Nanobody design against an archaeal 2-oxoglutarate oxidoreductase delta subunit

The target is the delta subunit of an archaeal 2-oxoglutarate oxidoreductase, or possibly one domain of it.

Target sequence: MSLNQQTQVSTRGKKSFEVLVIKDRCKECSLCIELCPPKILERDSSYNRFGYRPTRVTDNSKCVGCRICEYACPEFAIFVKEVKQ

Starting nanobody: EVQLVESGGGLVQPGGSLRLSCAASGVTGYVYVAGWFRQAPGKGREFVATHIDYDGSERTNYADSVKGRFTISRDNAGNSVYLQMNSLRAEDTAVYYCLFNIEDEDEEGYFYDYWGQGTQVTVSS

Backbone model:
Amino acid sequence: MSLNQQTQVSTRGKKSFEVLVIKDRCKECSLCIELCPPKILERDSSYNRFGYRPTRVTDNSKCVGCRICEYACPEFAIFVKEVKQ
Amino acid sequence: EVQLVESGGGLVQPGGSLRLSCAASGVTGYVYVAGWFRQAPGKGREFVATHIDYDGSERTNYADSVKGRFTISRDNAGNSVYLQMNSLRAEDTAVYYCLFNIEDEDEEGYFYDYWGQGTQVTVSS
């Protein structure tokens, strides 16, 4: 990864992404946590209604928008959205 | 244009082995994730394995259903990914798709997902 001259020429702000967790769907499998390249997901200290500790986002500003967590979740509990500017 | 070419699928008996390959061409940015997903008829897409190379560290991850039987690897250039599948079971029957997640060469922090067209794996006696 380099600070390519294109970043300076673009004049557009960096795209932002939001990771959304539907906490009551999460069953604590940890797959999204293991797969996140910048490692911005962790197990919440709190429990959902069904006794699982769901995934929480530690630093949403570092999400790279790869959607791997979304693709891999067997419970459809986590999604990535682009934030409009 | 990034293009992904999958190969190595086929028909195999239970207990057999296959090696899937996925070669990416046209890659101009850094490949952070290379991996495999699969989809059986009438079912949703399922994670199989990934190789992650991000911020100076490498990790591999496997779905529980394939741990100990499947091994993911990448070549030294990182533009090809492989899935060695041993001790195959009927439940492994699916179309296998490779996934590359590639950072944009010109825009730091922008990542793009590229999917292959899929290769059929059929485990049947």

The site includes the target's helical residues Leu31, Glu34, Leu35, Ile68, Tyr71 and Ala72, with loops spanning Arg12 to Lys15, Cys36 to Lys39 and Val64 to Arg67. Numbering is sequential along each chain, with no antibody scheme. Structures and outcomes all come from computational prediction, not from experiment. Each change is made in the binder and compared with the best design so far.

Trial 1, E108Q in CDR3, leaves predicted binding about the same. Glu108 only grazes target Lys14, and the neutral glutamine has no lasting contact, so the charge seems to matter little here. The starting design stays.

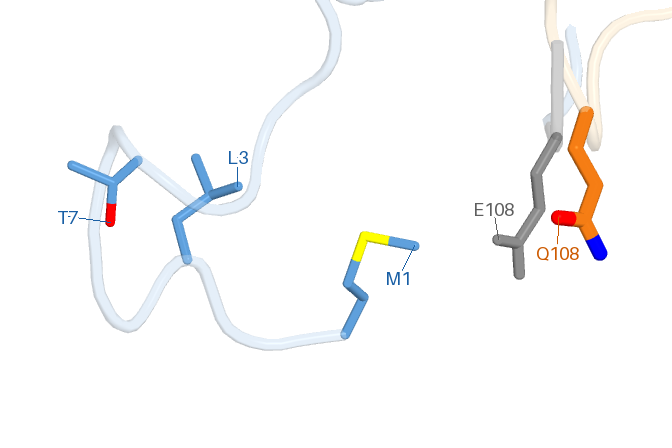
E108Q near target Met1, Leu3 and Thr7, with the old side chain gray, the new one orange and target residues blue. In every panel, a dashed line is a polar contact in that particular model; some don't hold up in repeat predictions, and the text doesn't count them.

In trial 2, E105D in CDR3 makes no appreciable difference to predicted binding. Neither the longer nor the shorter acid holds a target contact, and Glu105 remains.

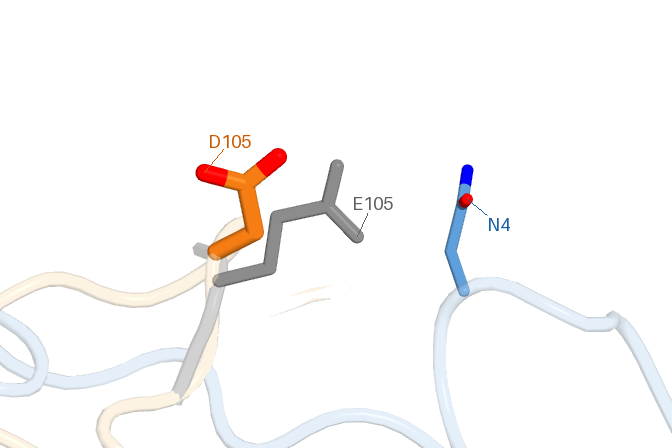
E105D near target Asn4.

Trial 3 pairs Y54H in CDR2 with E107L in CDR3 and is predicted to impair binding greatly. Tyr54 rests on target Pro37 and Pro38, while Glu107 has no stable contact. The variant cannot be placed reliably. A smaller, more polar ring may cover the prolines poorly, but the two changes cannot be separated, and both are dropped.

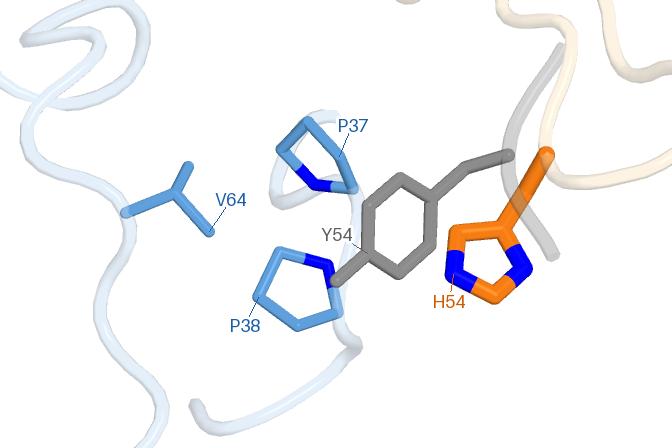
Y54H laid onto the earlier pose, with target Pro37, Pro38 and Val64.

Trial 4 combines Y110E and D113N in CDR3, which together are predicted to improve binding. Tyr110 lies against target Lys15; Glu110 does too and adds a salt bridge. Asp113 touches and hydrogen-bonds to target Tyr71. Asn113 keeps that bond, contacts target Cys66 and bonds to its backbone, plausibly because an amide can donate a hydrogen bond where a carboxylate cannot. Either change could be responsible, and both are carried forward.

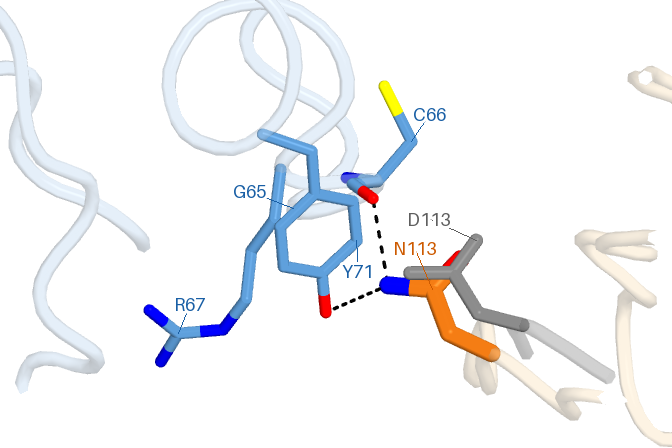
D113N with target Gly65, Cys66, Arg67 and Tyr71.

In trial 5, Y54W in CDR2 is predicted to improve binding. Tyrosine and tryptophan both lie on target Pro37, Pro38 and Val64, but the larger indole probably covers this nonpolar patch more fully. The pose shifts, taking binder Leu99 off target Ile68 and binder Glu110 out of packing with Lys15. Trp54 joins the best design so far.

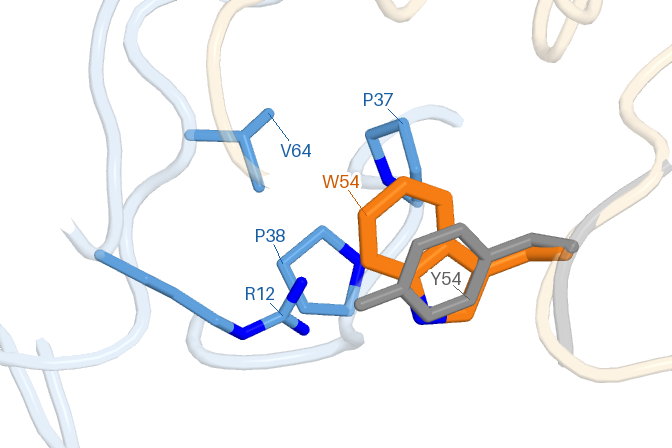
Y54W with target Arg12, Pro37, Pro38 and Val64, the old binder laid onto the new pose.

Trial 6, R59G in CDR2, is predicted to impair binding severely. Arg59 hydrogen-bonds to the backbone of target Glu34 and Cys36 and lies against Lys39, despite their like charges. Glycine keeps none of this, and the pose moves. Those bonds appear to outweigh any repulsion, so Arg59 stays.

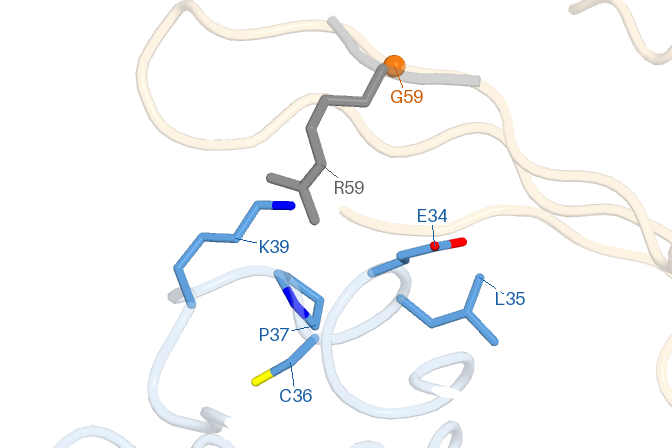
R59G with target Glu34, Cys36 and Lys39.

Trial 7 tries R59M, which is also predicted to impair binding greatly and yields no reliable pose. Methionine is long and uncharged but cannot donate arginine's hydrogen bonds to the target backbone. This suggests that the guanidinium group matters beyond its bulk, and the change is discarded.

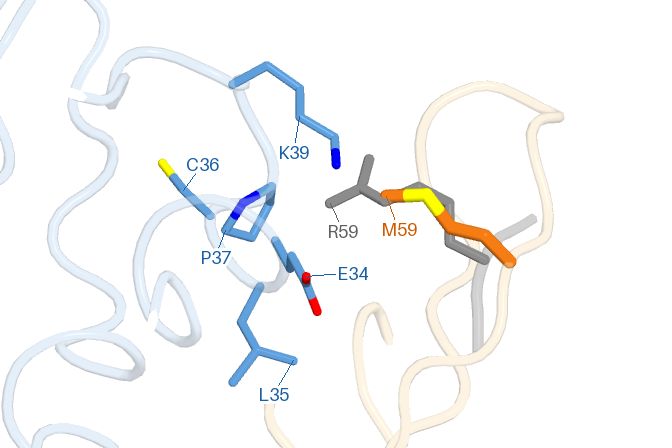
R59M with target Glu34, Cys36 and Lys39.

With L99V and Y112L in CDR3, trial 8 leaves predicted binding roughly level. Leu99 touches target Tyr71, whereas Val99 touches Ile68. Tyr112 brushes target Gln8 and Val9, and Leu112 settles on Val9. Binder Phe37 gains target Ile68, but Asn113 loses its bond to the Cys66 backbone. Gains and losses may cancel, and neither change is kept.

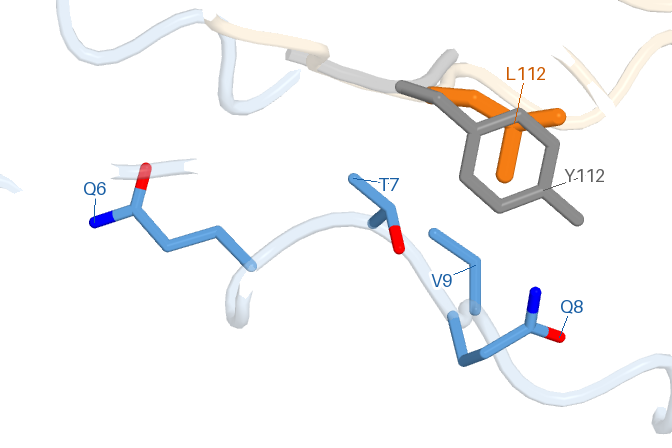
Y112L with target Gln8 and Val9.

In trial 9, F111L in CDR3 has little effect on predicted binding. Both side chains contact target Val64, so an aliphatic group seems adequate here. The pose shifts, with binder Arg45 bonding to the backbone of target Tyr71 and Asn113 moving its packing from Cys66 to Tyr71. Phe111 is retained.

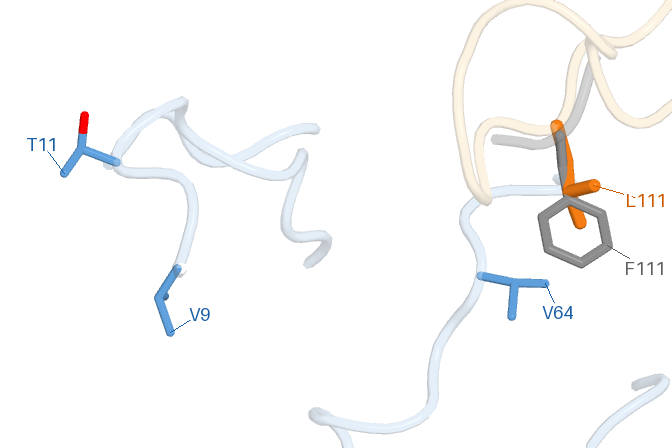
F111L with target Val9, Thr11 and Val64.

Trial 10 joins S57D in CDR2 with Y112L in CDR3 and is predicted to improve binding. Ser57 has no lasting contact, while Asp57 forms a salt bridge with target Lys39. Leu112 gives up the tyrosine's faint contact with target Gln8 and Val9. In the shifted pose, binder Leu99 regains target Ile68, Glu103 pairs with target Arg12, and Phe111 also reaches Arg12. The new charge pairs are a plausible explanation, though neither change is tested alone. Both go forward.

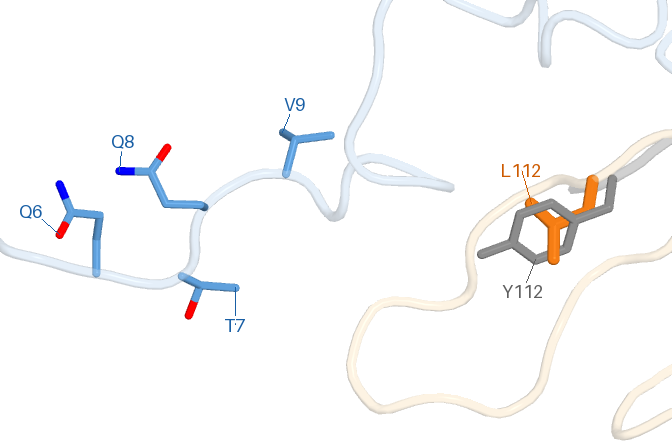
Y112L with target Gln6, Thr7, Gln8 and Val9.

Trial 11, Y32G in CDR1, is predicted to impair binding sharply. Tyr32 spans target Pro37, Val64 and Cys66, and glycine leaves them without that cover. Binder Asn101 loses its bond to the Cys66 backbone, and Glu103 and Phe111 leave target Arg12. New contacts from binder Val33 and Glu110 apparently cannot compensate, so Tyr32 stays.

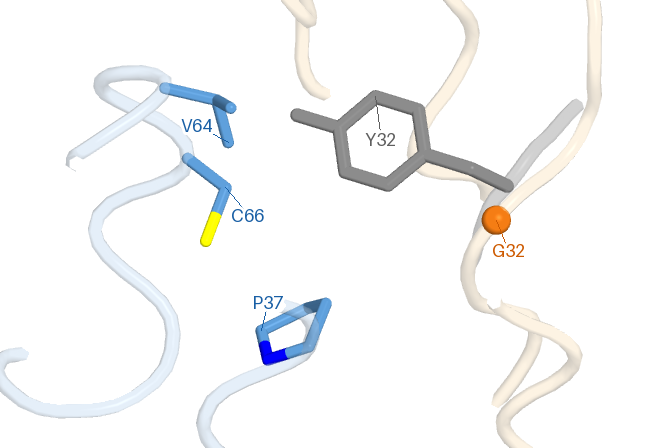
Y32G with target Pro37, Val64 and Cys66.

In trial 12, E105L and L112Y in CDR3 leave predicted binding essentially unchanged. Neither position holds a target contact before or after. Restoring the tyrosine at no evident cost hints that Asp57 matters more in trial 10. The best design so far keeps Glu105 and Leu112.

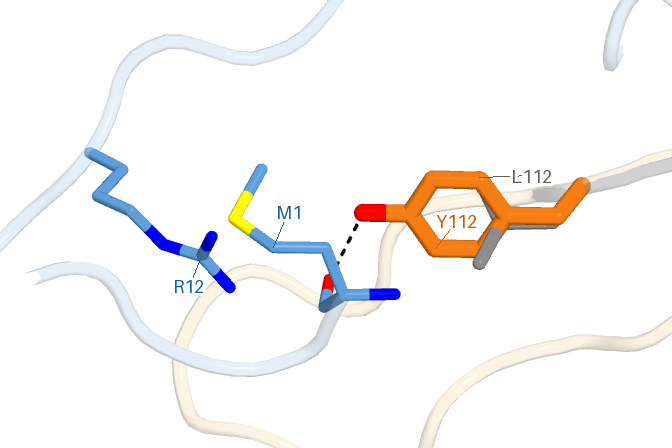
L112Y with target Met1 and Arg12, the old binder laid onto the new pose.

Trial 13, E110W in CDR3, is predicted to impair binding greatly. Glu110 only skims target Lys14 and Lys15. Tryptophan lies against Lys15, but binder Tyr32 loses target Pro37, Val64 and Cys66. The indole may gain its local contact by disturbing more valuable packing, and it is not kept.

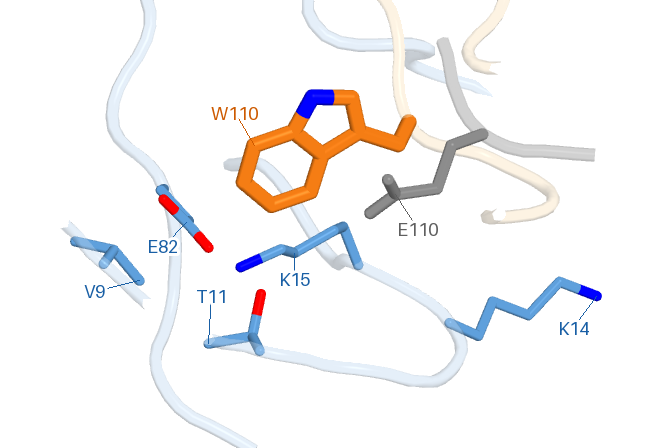
E110W with target Val9, Thr11, Lys14 and Lys15.

Together, I52F and D57F in CDR2 are predicted to impair binding heavily in trial 14. Ile52 sits on target Leu35 and Pro37, and Asp57 pairs with Lys39. The variant has no trustworthy pose. Crowding at 52 or loss of the acid at 57 could each explain this, and both changes are dropped.

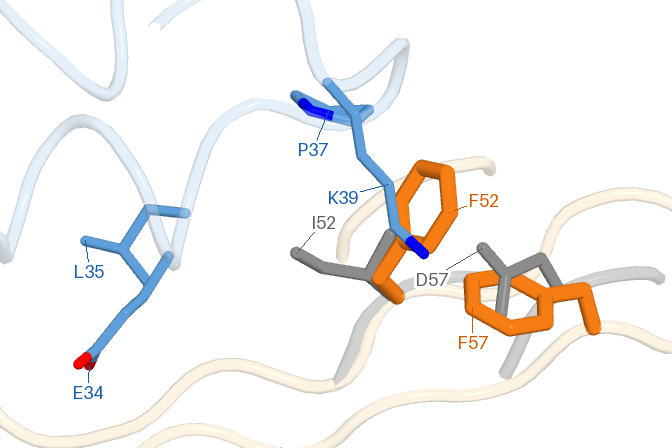
I52F and D57F laid onto the earlier pose, with target Leu35, Pro37 and Lys39.

Trial 15 combines R59M in CDR2 with L99R in CDR3, and is predicted to impair binding severely. Arg59 by now bonds to the backbone of target Pro37 as well as Glu34 and Cys36, and Leu99 contacts Ile68. No reliable pose emerges. R59M alone is already very costly in trial 7, so this says little about Arg99. Neither is kept.

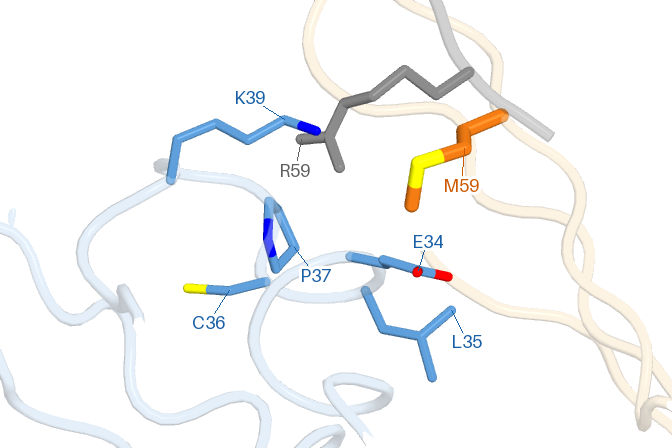
R59M with target Glu34, Cys36, Pro37 and Lys39.

In trial 16, I52K in CDR2 with F111L in CDR3 is predicted to impair binding greatly. Ile52 covers target Leu35 and Pro37, and Phe111 covers Arg12, Gly13 and Val64; the variant's placement is uncertain. Since F111L is tolerated in trial 9, a charge on the nonpolar patch at 52 is the likelier cause, although Phe111 has since gained contacts. Both are discarded.

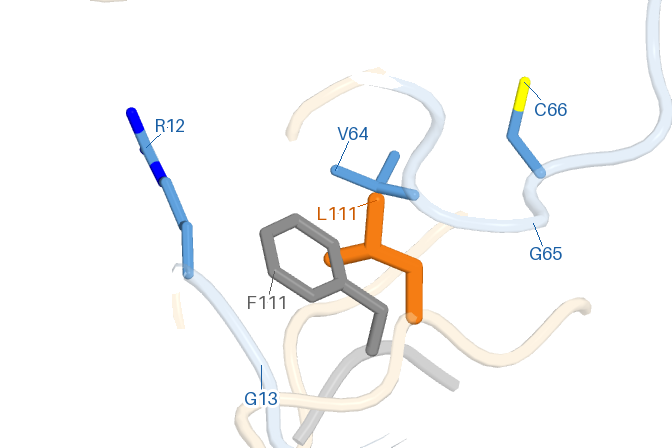
F111L laid onto the earlier pose, with target Arg12, Gly13 and Val64.

Trial 17, D55E in CDR2, barely alters predicted binding. Asp55 forms a salt bridge with target Arg12 that the longer glutamate does not hold, while binder Asn101 gains contact with target Cys66. This bridge seems dispensable, though Asp55 stays.

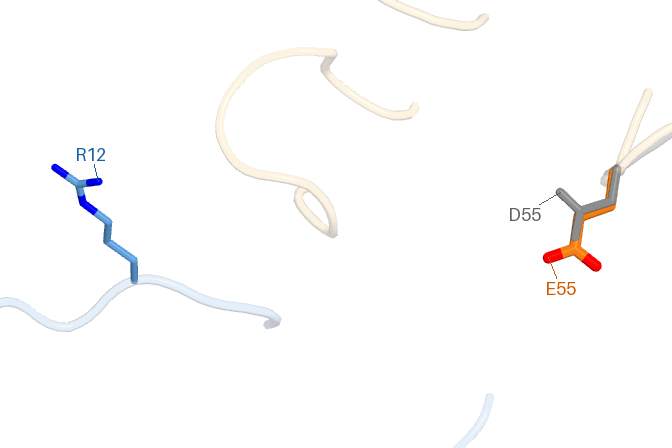
D55E with target Arg12.

Trial 18 makes L99F and F111K in CDR3 and is predicted to impair binding strongly. Phe99 adds target Cys66 to the leucine's contact with Ile68. Lys111 keeps target Val64 but loses the phenylalanine's contacts with Arg12 and Gly13. Binder Tyr32 leaves Pro37 and Cys66, and Asn101 loses its backbone bond to Cys66. Crowding by Phe99 or repulsion between Lys111 and Arg12 may be responsible, and neither change is kept.

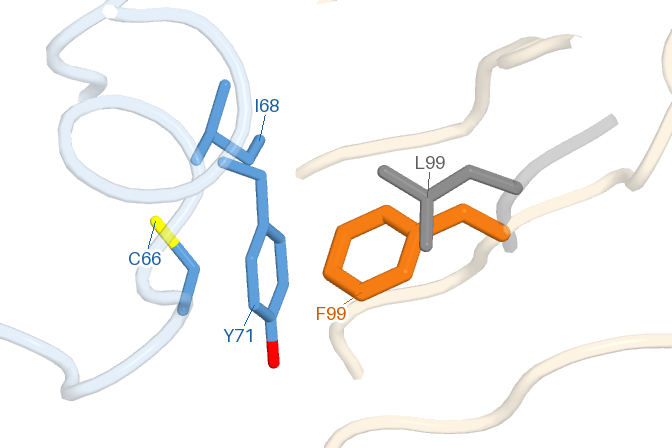
L99F with target Cys66, Ile68 and Tyr71.

The overall best is the design from trial 10, carrying Y54W, S57D, Y110E, Y112L and D113N. Its modelled interface is confident, and it is predicted to bind far better than the start.

Final nanobody: EVQLVESGGGLVQPGGSLRLSCAASGVTGYVYVAGWFRQAPGKGREFVATHIDWDGDERTNYADSVKGRFTISRDNAGNSVYLQMNSLRAEDTAVYYCLFNIEDEDEEGEFLNYWGQGTQVTVSS

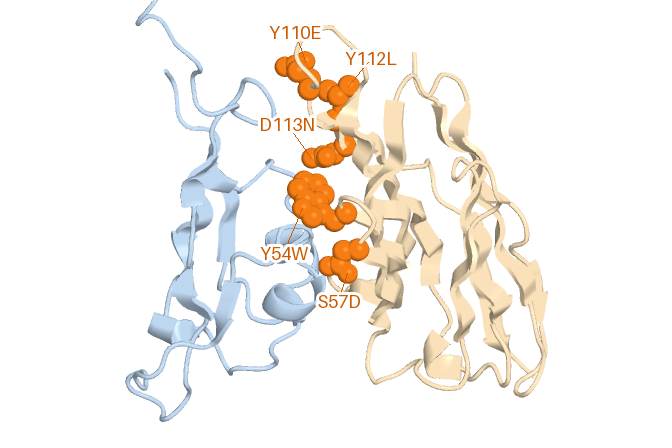
The final complex, with the target pale blue, the binder pale orange and side chains that differ from the start as orange spheres.

The predictions favor broad nonpolar cover of the target's Pro37, Pro38, Val64 and Cys66, supplied by binder Tyr32 and Trp54, with Ile52 on Leu35 and Pro37 and a hydrophobic residue at 111. Binder Val33 and Leu99 meet Ile68, while framework Phe37, Phe47 and Trp115 cover the helical face, though only position 99 among these is varied. The target's exposed backbone suits hydrogen-bond donors: above all Arg59 for Glu34, Cys36 and Pro37, with Asn101 and Asn113 at Cys66. Acids suit the basic rim, notably Asp57 beside Lys39 and Glu103 beside Arg12, although not every salt bridge matters. Positions 105 and 112 appear tolerant. The predictions argue against replacing Arg59, stripping the ring from 32 or putting tryptophan at 110, and, less certainly because the changes come in pairs, against bulk or charge at 52 and lysine at 111.